The target is a lipid/polyisoprenoid-binding YceI-like domain-containing protein from Bacteroidota, and the sequence used may be just one domain of it.

Target sequence: MKEIDLTEGENPNTNNANSETSNYYKRIGMYDGSFDDLIDNISCSSVKLPVSLLANNIPLTITNTADYQLVLNIFNLSPIDTDTVVFNFPITILNQDYSQTSVTSQGQFNNLSALCNQAIGAITCVDIVYPIKISLYNTTTEQTTIISIVNDQNLFDFMANLSVKEVYSVHYPINVKIIGNVNISVSGDIQLKSIINDCLD

The site combined helical stretches, bearing F35, L38, L72 and F75, with aspartate-rich loops and the strand residue V85. The binder was a 115-residue nanobody (VHH), numbered sequentially along its chain rather than by an antibody scheme.

Starting binder: QVQLQESGGGLVQPGGSLRLSCAASGSKLKKHIGGWYRQPPGKQREWVATISKRGSTLYADSVKGRFAISRDNAKNTVYLQMNDLKPEDTAVYYCNALKGRKRSWGQGTQVTVSS

The two are predicted to dock like this:
Amino acid sequence: MKEIDLTEGENPNTNNANSETSNYYKRIGMYDGSFDDLIDNISCSSVKLPVSLLANNIPLTITNTADYQLVLNIFNLSPIDTDTVVFNFPITILNQDYSQTSVTSQGQFNNLSALCNQAIGAITCVDIVYPIKISLYNTTTEQTTIISIVNDQNLFDFMANLSVKEVYSVHYPINVKIIGNVNISVSGDIQLKSIINDCLD
Amino acid sequence: QVQLQESGGGLVQPGGSLRLSCAASGSKLKKHIGGWYRQPPGKQREWVATISKRGSTLYADSVKGRFAISRDNAKNTVYLQMNDLKPEDTAVYYCNALKGRKRSWGQGTQVTVSS
């Protein structure tokens, strides 16, 4: 009956694994490091610290993210505006899906970077204030579960493992943070998607 | 190929405040690491503050707690808010942007802290 009625409202907050909302939540939950943007120009993913490298042929060991300023200081000593970084392999890459990849050569690093550039990446302009709650319904078992999501990895894992037999609804309102730590109370999927579309644009 | 132009420098009394702006053109700044450096009279250029593409900040010890770097990618601009200024903060302030292995510098803006 309702499936024929063109004017019947949508279920604006109920989603399956393939919805735009699910894609956005999955991408918000992807690993973005909190972190080494200072050398993001070297790879599309995060390099796990500690790491040894040559910055303009000067050896450094980077043990924390503040040490990346040492690399920038070396770059700024050069009279030319072209700089080099060569890692001392092996290194470990932290991927957007929270996996780690051991990289033993420059060739392997270049291949990994090329694959990263082809992937649809993390959404970093919107941060969710955790915890949030989700009602999950399994259409086969007819069971409903309430799930608490407490961090980005938990959100990513939930969205990545959602089966075709499952639908969910986020319990609104939730809070998100955007540029400059501005908190926004979000009342539904439509508002969430609008905020995300604005920052992706 | 980003081009940078600093503004907001001037003469200020000790304890005063200034806000420097670094406006970018020719390329979008959102993919750059932003930085502020200064050259005091008769001294070498020294690092002041860095802001990552995603907004993480680092500061030199001499300015920590007094200066704040920020970015507004919609306005293609990086800022330096300088509070509680001291005579030793007198310098030409340069902004800097890094993308890939290429650095761009602004032409500098003079800040003078004097009674």
């Amino acid at each position: 009956m309702k499936e024929i009625d063109l004017t019947e409202g949508e279920n604006p907050n109920t989603n399956n694994a393939n919805s735009e909302t699910s894609n956005y939540y999955k991408r918000i939950g992807m690993y973005d490091g909190s972190f080494d943007d200072l050398i993001d120009n070297i790879s599309c993913s995060s390099v796990k610290l500690p790491v040894s490298l040559l910055a303009n042929n000067i050896p450094l060991t980077i043990t924390n993210t503040a040490d990346y300023q040492l690399v920038l200081n070396i770059f700024n000593l050069s009279p030319i505006d072209t700089d080099t970084v060569v890692f001392n392999f092996p290194i470990t890459i932290l991927n957007q899906d929270y996996s780690q990849t051991s990289v033993t050569s420059q060739g392997q690093f270049n291949n990994l970077s090329a694959l990263c550039n082809q992937a649809i990446g993390a959404i970093t302009c919107v941060d969710i204030v955790y915890p949030i709650k989700i009602s999950l319904y399994n259409t086969t078992t007819e069971q409903t579960t309430i799930i608490s999501i407490v961090n980005d990895q938990n959100l990513f894992d939930f969205m990545a493992n959602l089966s075709v037999k499952e639908v969910y609804s986020v319990h609104y309102p939730i809070n998100v943070k955007i540029i400059g730590n501005v908190n926004i109370s979000v009342s539904g999927d439509i508002q969430l998607k609008s905020i995300i579309n604005d920052c992706l644009d | 190929q980003v081009q940078l132009q600093e503004s907001g420098g001037g003469l200020v009394q000790p304890g005063g405040s200034l806000r420097l702006s670094c406006a970018a053109s020719g390329s979008k700044l959102k993919k750059h690491i932003g930085g502020w450096y200064r050259q005091p009279p008769g001294k070498q250029r020294e690092w002041v503050a860095t802001i990552s593409k995603r907004g993480s900040t680092l500061y030199a010890d001499s300015v920590k707690g007094r200066f704040a770097i920020s970015r507004d990618n919609a306005k293609n601009t990086v800022y330096l808010q300088m509070n509680d200024l001291k005579p030793e903060d007198t310098a030409v302030y340069y902004c800097n942007a890094l993308k890939g292995r290429k650095r761009s510098w602004g032409q500098g803006t003079q800040v003078t802290v004097s009674s």

Each design added binder mutations to the best design so far, the incumbent, and was compared with it. All structures and effects on binding came from computation, not experiment.

## Design 1

With S56→N + R103→Y, predicted binding went down. In the starting binder, S56 in CDR2 only grazed target S34. R103 in CDR3 did much more, forming a salt bridge with target D83 and hydrogen bonds to the backbone of F75, S78, I80 and D81. Tyrosine cannot form that salt bridge, which may have mattered, but the variant could not be placed reliably and the two mutations were not separated.

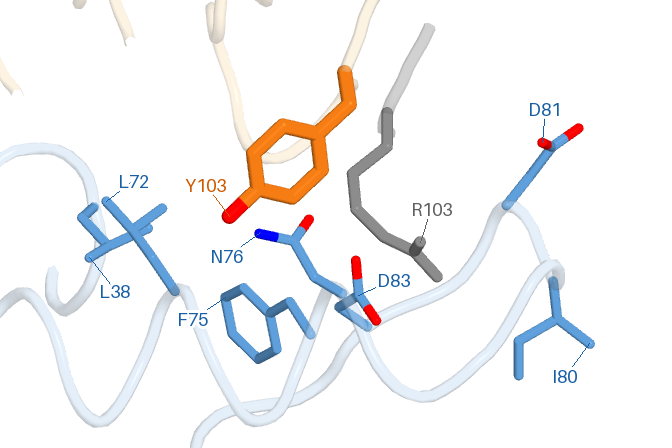
R103→Y near target F75, D81 and D83, with the old side chain gray, the new one orange and target residues blue. The close-ups each come from a single predicted structure, whose polar contacts are dashed; the text goes by what most predictions agree on, which may be fewer bonds.

## Design 2

The K53→R + G55→E + R103→L variant's modelled affinity was far lower than the incumbent's. In CDR2, K53 had only brushed target D37, and G55 had no lasting contact. Leucine removed the polar side chain at 103, while glutamate brought negative charge toward an acidic site. Either could have hurt, and no dependable bound structure emerged to tell them apart.

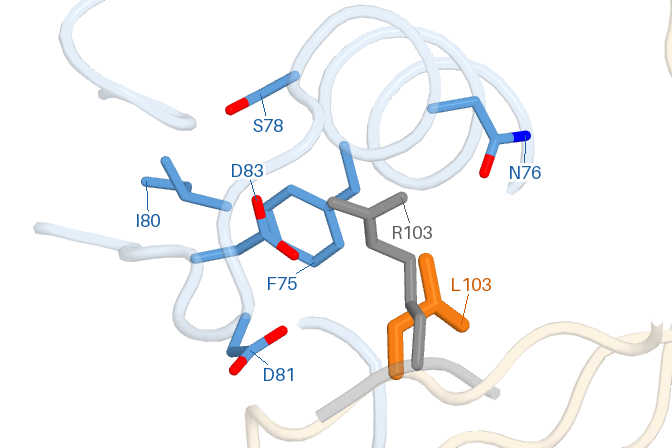
R103→L beside target F75, S78, I80, D81 and D83.

## Design 3

The R101→S change hurt predicted binding. This CDR3 arginine had rested against target D83 and V85 and made a backbone-to-backbone hydrogen bond with D83. Serine has the same backbone groups, so the loss probably reflected the missing side-chain bulk, although the variant's position on the target was uncertain.

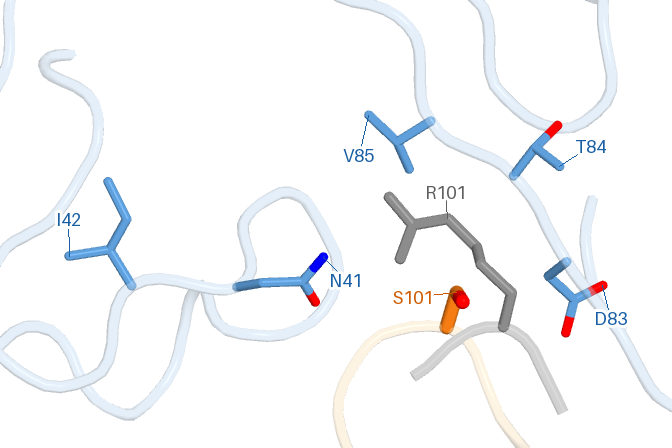
R101→S with target N41, D83 and V85.

## Design 4

Computed engagement of the target by the S52→K + L98→V + R101→T variant waned sharply. S52 in CDR2 had made no persistent contact, and L98 in CDR3 had just reached target L72. No trustworthy placement was found. Threonine, like serine, may have been too short at 101 to cover target D83 and V85, though the other mutations could have contributed.

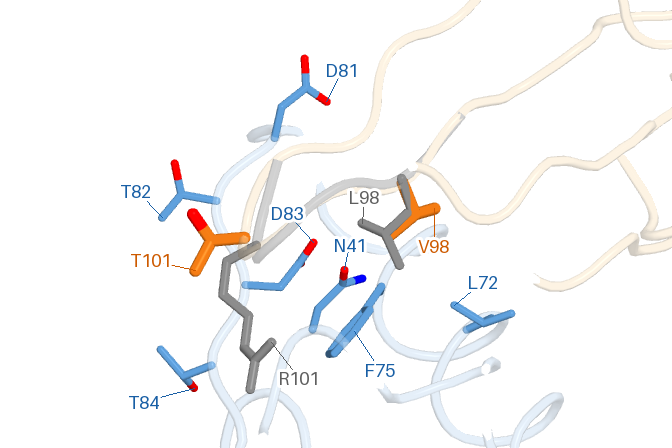
R101→T and L98→V, laid onto the earlier design's pose, near target L72, F75 and D83.

## Design 5

When L58→F + R103→E went into the binder, expected affinity fell steeply. L58 in CDR2 had lain against target A66, and phenylalanine needs more room. Glutamate reversed the charge at 103, beside target D81 and D83. Repulsion was a plausible cause, but the binding mode was unresolved and neither mutation was tested alone.

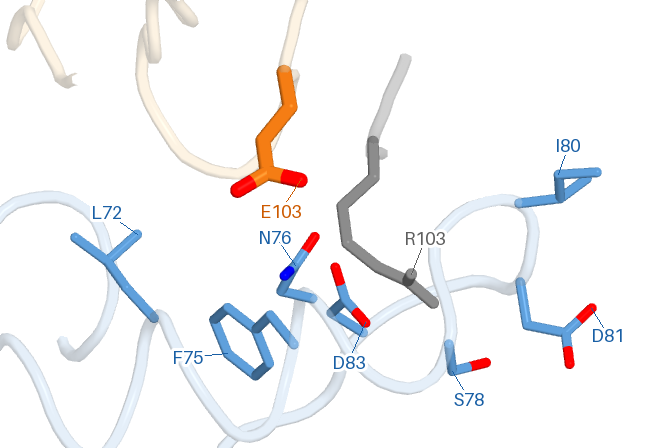
R103→E alongside target F75, D81 and D83.

## Design 6

With I33→A, predicted binding dropped a long way. I33 in CDR1 had made a hydrophobic contact with target L38. The alanine variant had no reliable docked structure, which suggested that a methyl group was too small to maintain this nonpolar patch.

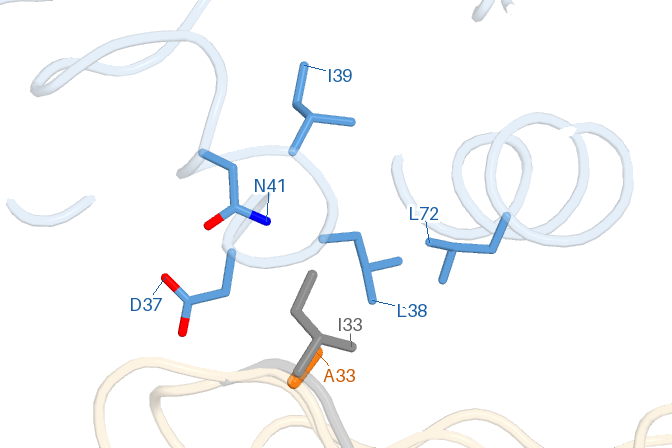
I33→A, laid onto the earlier design's pose, near target D37, L38 and L72.

## Design 7

Modelled affinity of the I33→L + R101→S + R103→Q variant was much lower than the incumbent's. Leucine changed the shape of the side chain facing target L38, and both CDR3 arginines that met target D83 were gone. The complex could not be modelled with confidence. R101→S had already been unfavorable alone, and what the other mutations added was unclear.

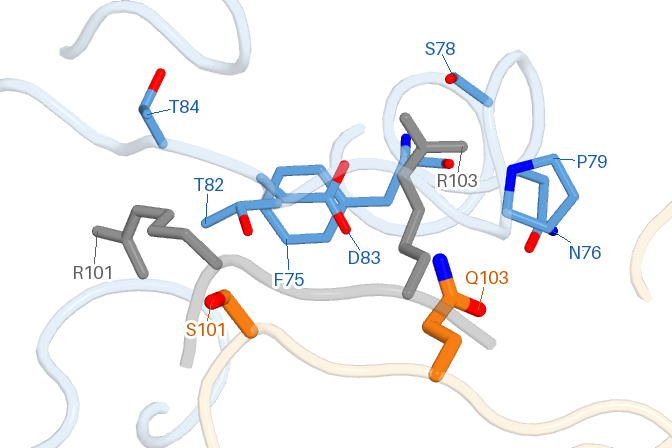
R101→S and R103→Q near target F75, N76 and D83.

## Design 8

The R54→T change helped predicted binding, and this design became the incumbent. R54 in CDR2 had hydrogen-bonded to the backbone of target D32 and leaned on D32 and T124. Threonine only skimmed target S34, T124 and I179.

The gains appeared elsewhere. Binder I33 reached target L72, and framework Y37 gained a hydrogen bond to target N73 and a contact with L77. The shorter side chain may have let the nanobody settle better against the helices, outweighing the lost hydrogen bond.

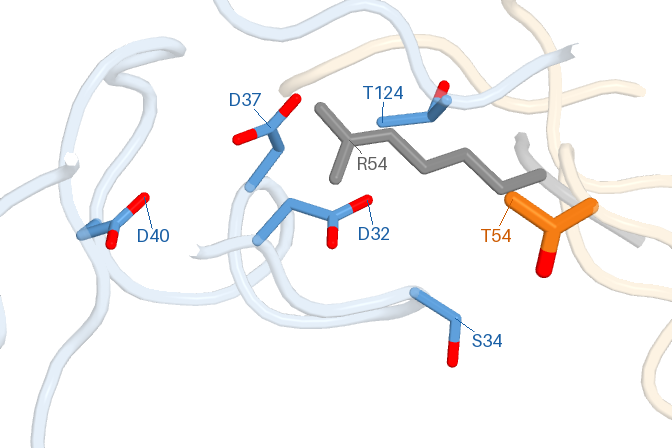
R54→T with target D32, S34 and T124.

## Design 9

Computed engagement by the S52→M + R101→F + R103→H variant intensified, and it took over as incumbent, with T54 retained. In the previous incumbent, S52 had come to touch target F35. Methionine reached both F35 and L38, a good match for a flexible, nonpolar side chain.

R101 had contacted target F75, D83 and V85 and hydrogen-bonded to the L38 backbone. Phenylalanine instead spread across I39, D40, N41, D83 and V85, with a backbone hydrogen bond to D83. At 103, histidine gave up arginine's salt bridges with target D81 and D83 and its bonds to the F75 and I80 backbone. It lay against D81, bonded with it backbone to backbone, and hydrogen-bonded to D83.

Binder I33 also shifted from target F35 and L72 to D37 and L38, while the framework traded Y37's bond to target N73 for one from the R45 backbone to target N76. Broader nonpolar contact may have repaid the lost salt bridges, but no single mutation could be credited.

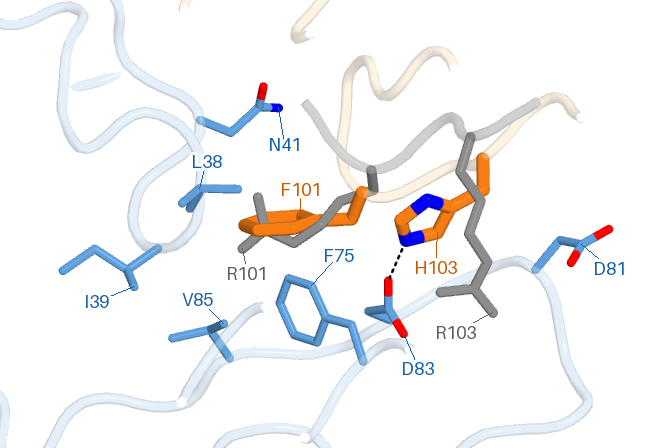
R101→F and R103→H among target I39, N41, D81, D83 and V85.

## Design 10

When K53→L + H103→S went into the binder, expected affinity fell heavily. K53 had by now formed a salt bridge with target D37, which leucine cannot make. Serine was probably too short to reproduce histidine's contacts with target D81 and D83. With no credible placement for the variant, the loss could not be divided between them.

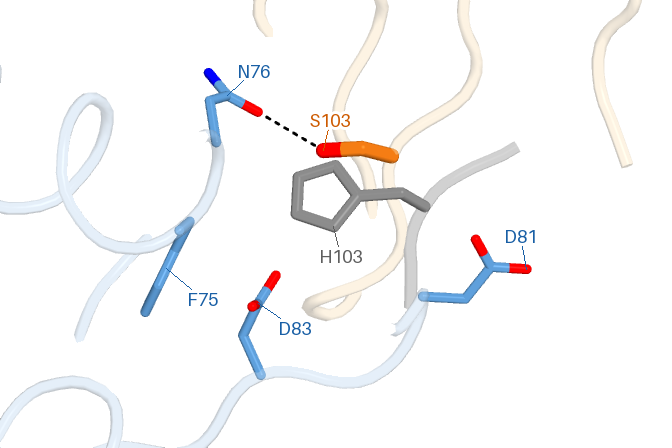
H103→S next to target F75, D81 and D83.

## Design 11

With H32→S + K53→R + T57→L, predicted binding declined. Arginine kept the salt bridge to target D37, though not lysine's close packing against it. Positions 32 in CDR1 and 57 in CDR2 had no stable target contact before or after. The contacts did not clearly explain the result, and an indirect effect on loop shape was possible.

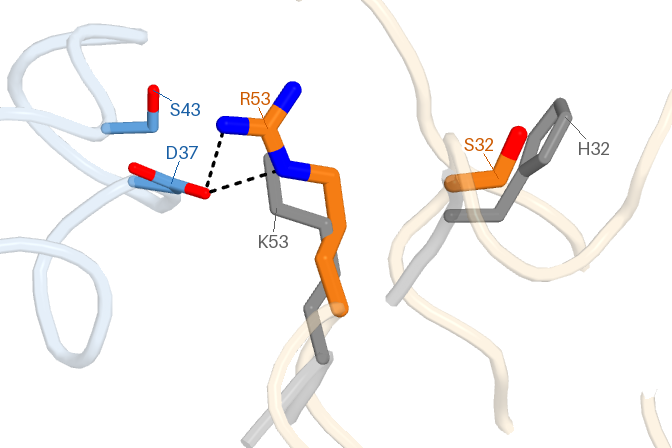
K53→R and H32→S with target D37 and S43.

## Design 12

The M52→L variant's modelled affinity was far below the incumbent's. Methionine had nestled against target F35 and L38, whereas the leucine variant found no well-defined position. Both residues are hydrophobic, so the patch probably called for methionine's longer, unbranched shape.

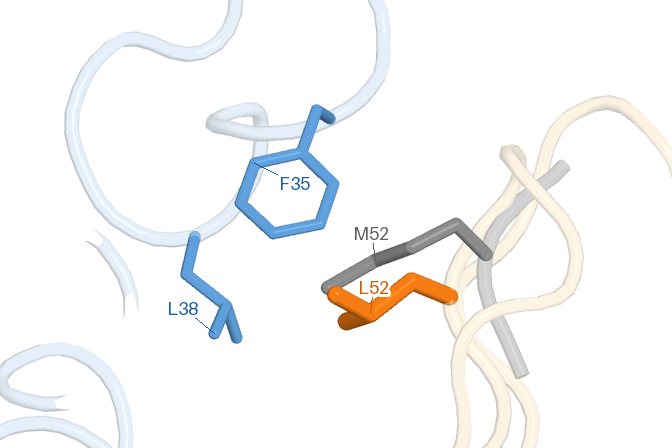
M52→L facing target F35 and L38.

## Design 13

The F101→M change greatly hurt predicted binding. The phenyl ring had spanned target I39, D40, N41, D83 and V85, and with methionine the bound arrangement became uncertain. A flexible chain apparently could not stand in for a broad, rigid ring there.

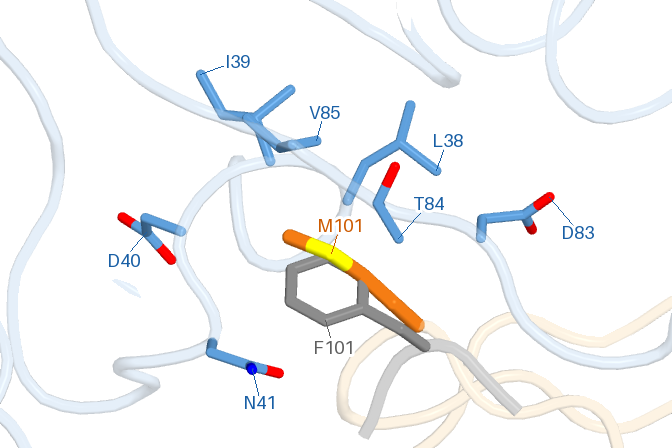
F101→M amid target I39, D40, N41, D83 and V85.

## Design 14

Computed engagement by the I33→L + F101→L variant weakened drastically. I33 had sat against target D37 and L38, and F101 across the patch containing I39 and V85. No convincing complex was obtained. Losing the ring again was a likely cause, but leucine at 33 was never tried alone, so its share remained unknown.

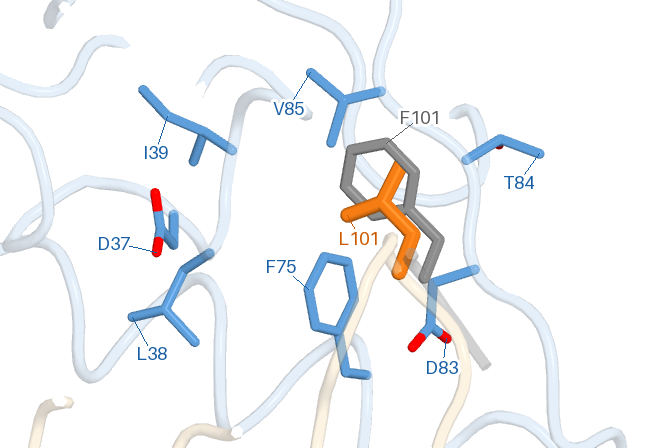
F101→L near target L38, I39, D83 and V85.

## Design 15

When K53→R + S56→G went into the binder, expected affinity rose, and this design became the incumbent. Arginine preserved the salt bridge with target D37. S56 had rested on target F35, which glycine scarcely reached, so added contact did not explain the gain. Glycine may have let the CDR2 turn relax. K53→R had also appeared in the less favorable design 11, so the improvement could be assigned only to the pair.

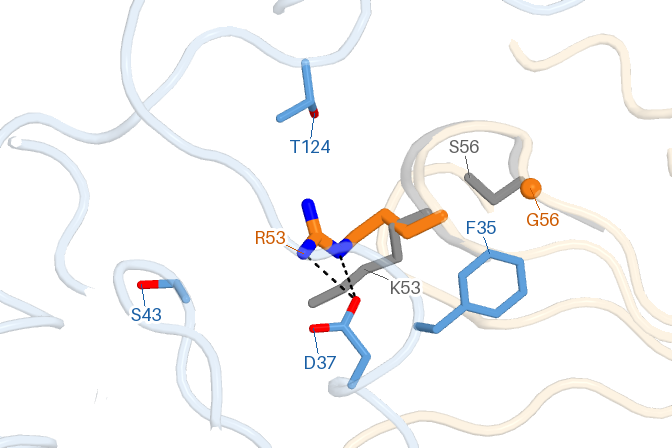
K53→R and S56→G near target F35 and D37.

## Best design and target preferences

Design 15 was the best overall, carrying S52→M + K53→R + R54→T + S56→G + R101→F + R103→H. Its predicted binding was far better than the starting binder's, with moderate confidence in the modelled interface.

Final binder: QVQLQESGGGLVQPGGSLRLSCAASGSKLKKHIGGWYRQPPGKQREWVATIMRTGGTLYADSVKGRFAISRDNAKNTVYLQMNDLKPEDTAVYYCNALKGFKHSWGQGTQVTVSS

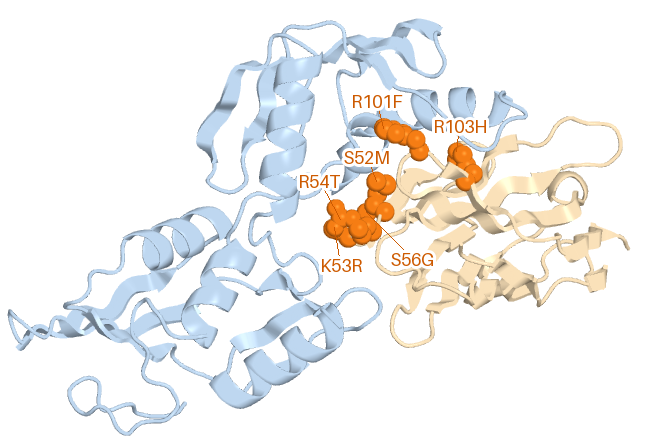
The whole final complex, with the target pale blue, the binder pale orange and side chains that differ from the start as orange spheres.

The predictions favored closely fitted nonpolar contacts: binder I33 against target L38, M52 against F35 and L38, and the aromatic F101 across I39 and V85. Binder W47, T50, L58 and L98 extended this surface over target Y68, L72 and F75, while framework Y37 and R45 met target N76.

At the acidic edges, they favored a positive residue at 53 for target D37 and a hydrogen-bonding side chain of sufficient reach at 103 for D81 and D83, with histidine serving in the best design. Threonine was preferred to arginine at 54, and glycine suited 56 when paired with R53.

The clearest mutations to avoid were alanine at 33, leucine at 52, and serine or methionine at 101, each unfavorable on its own. Designs that added glutamate near this acidic site also fared poorly, though always with other mutations present. At 52 and 101, hydrophobicity alone was not enough in these predictions, and side-chain shape appeared to matter as well.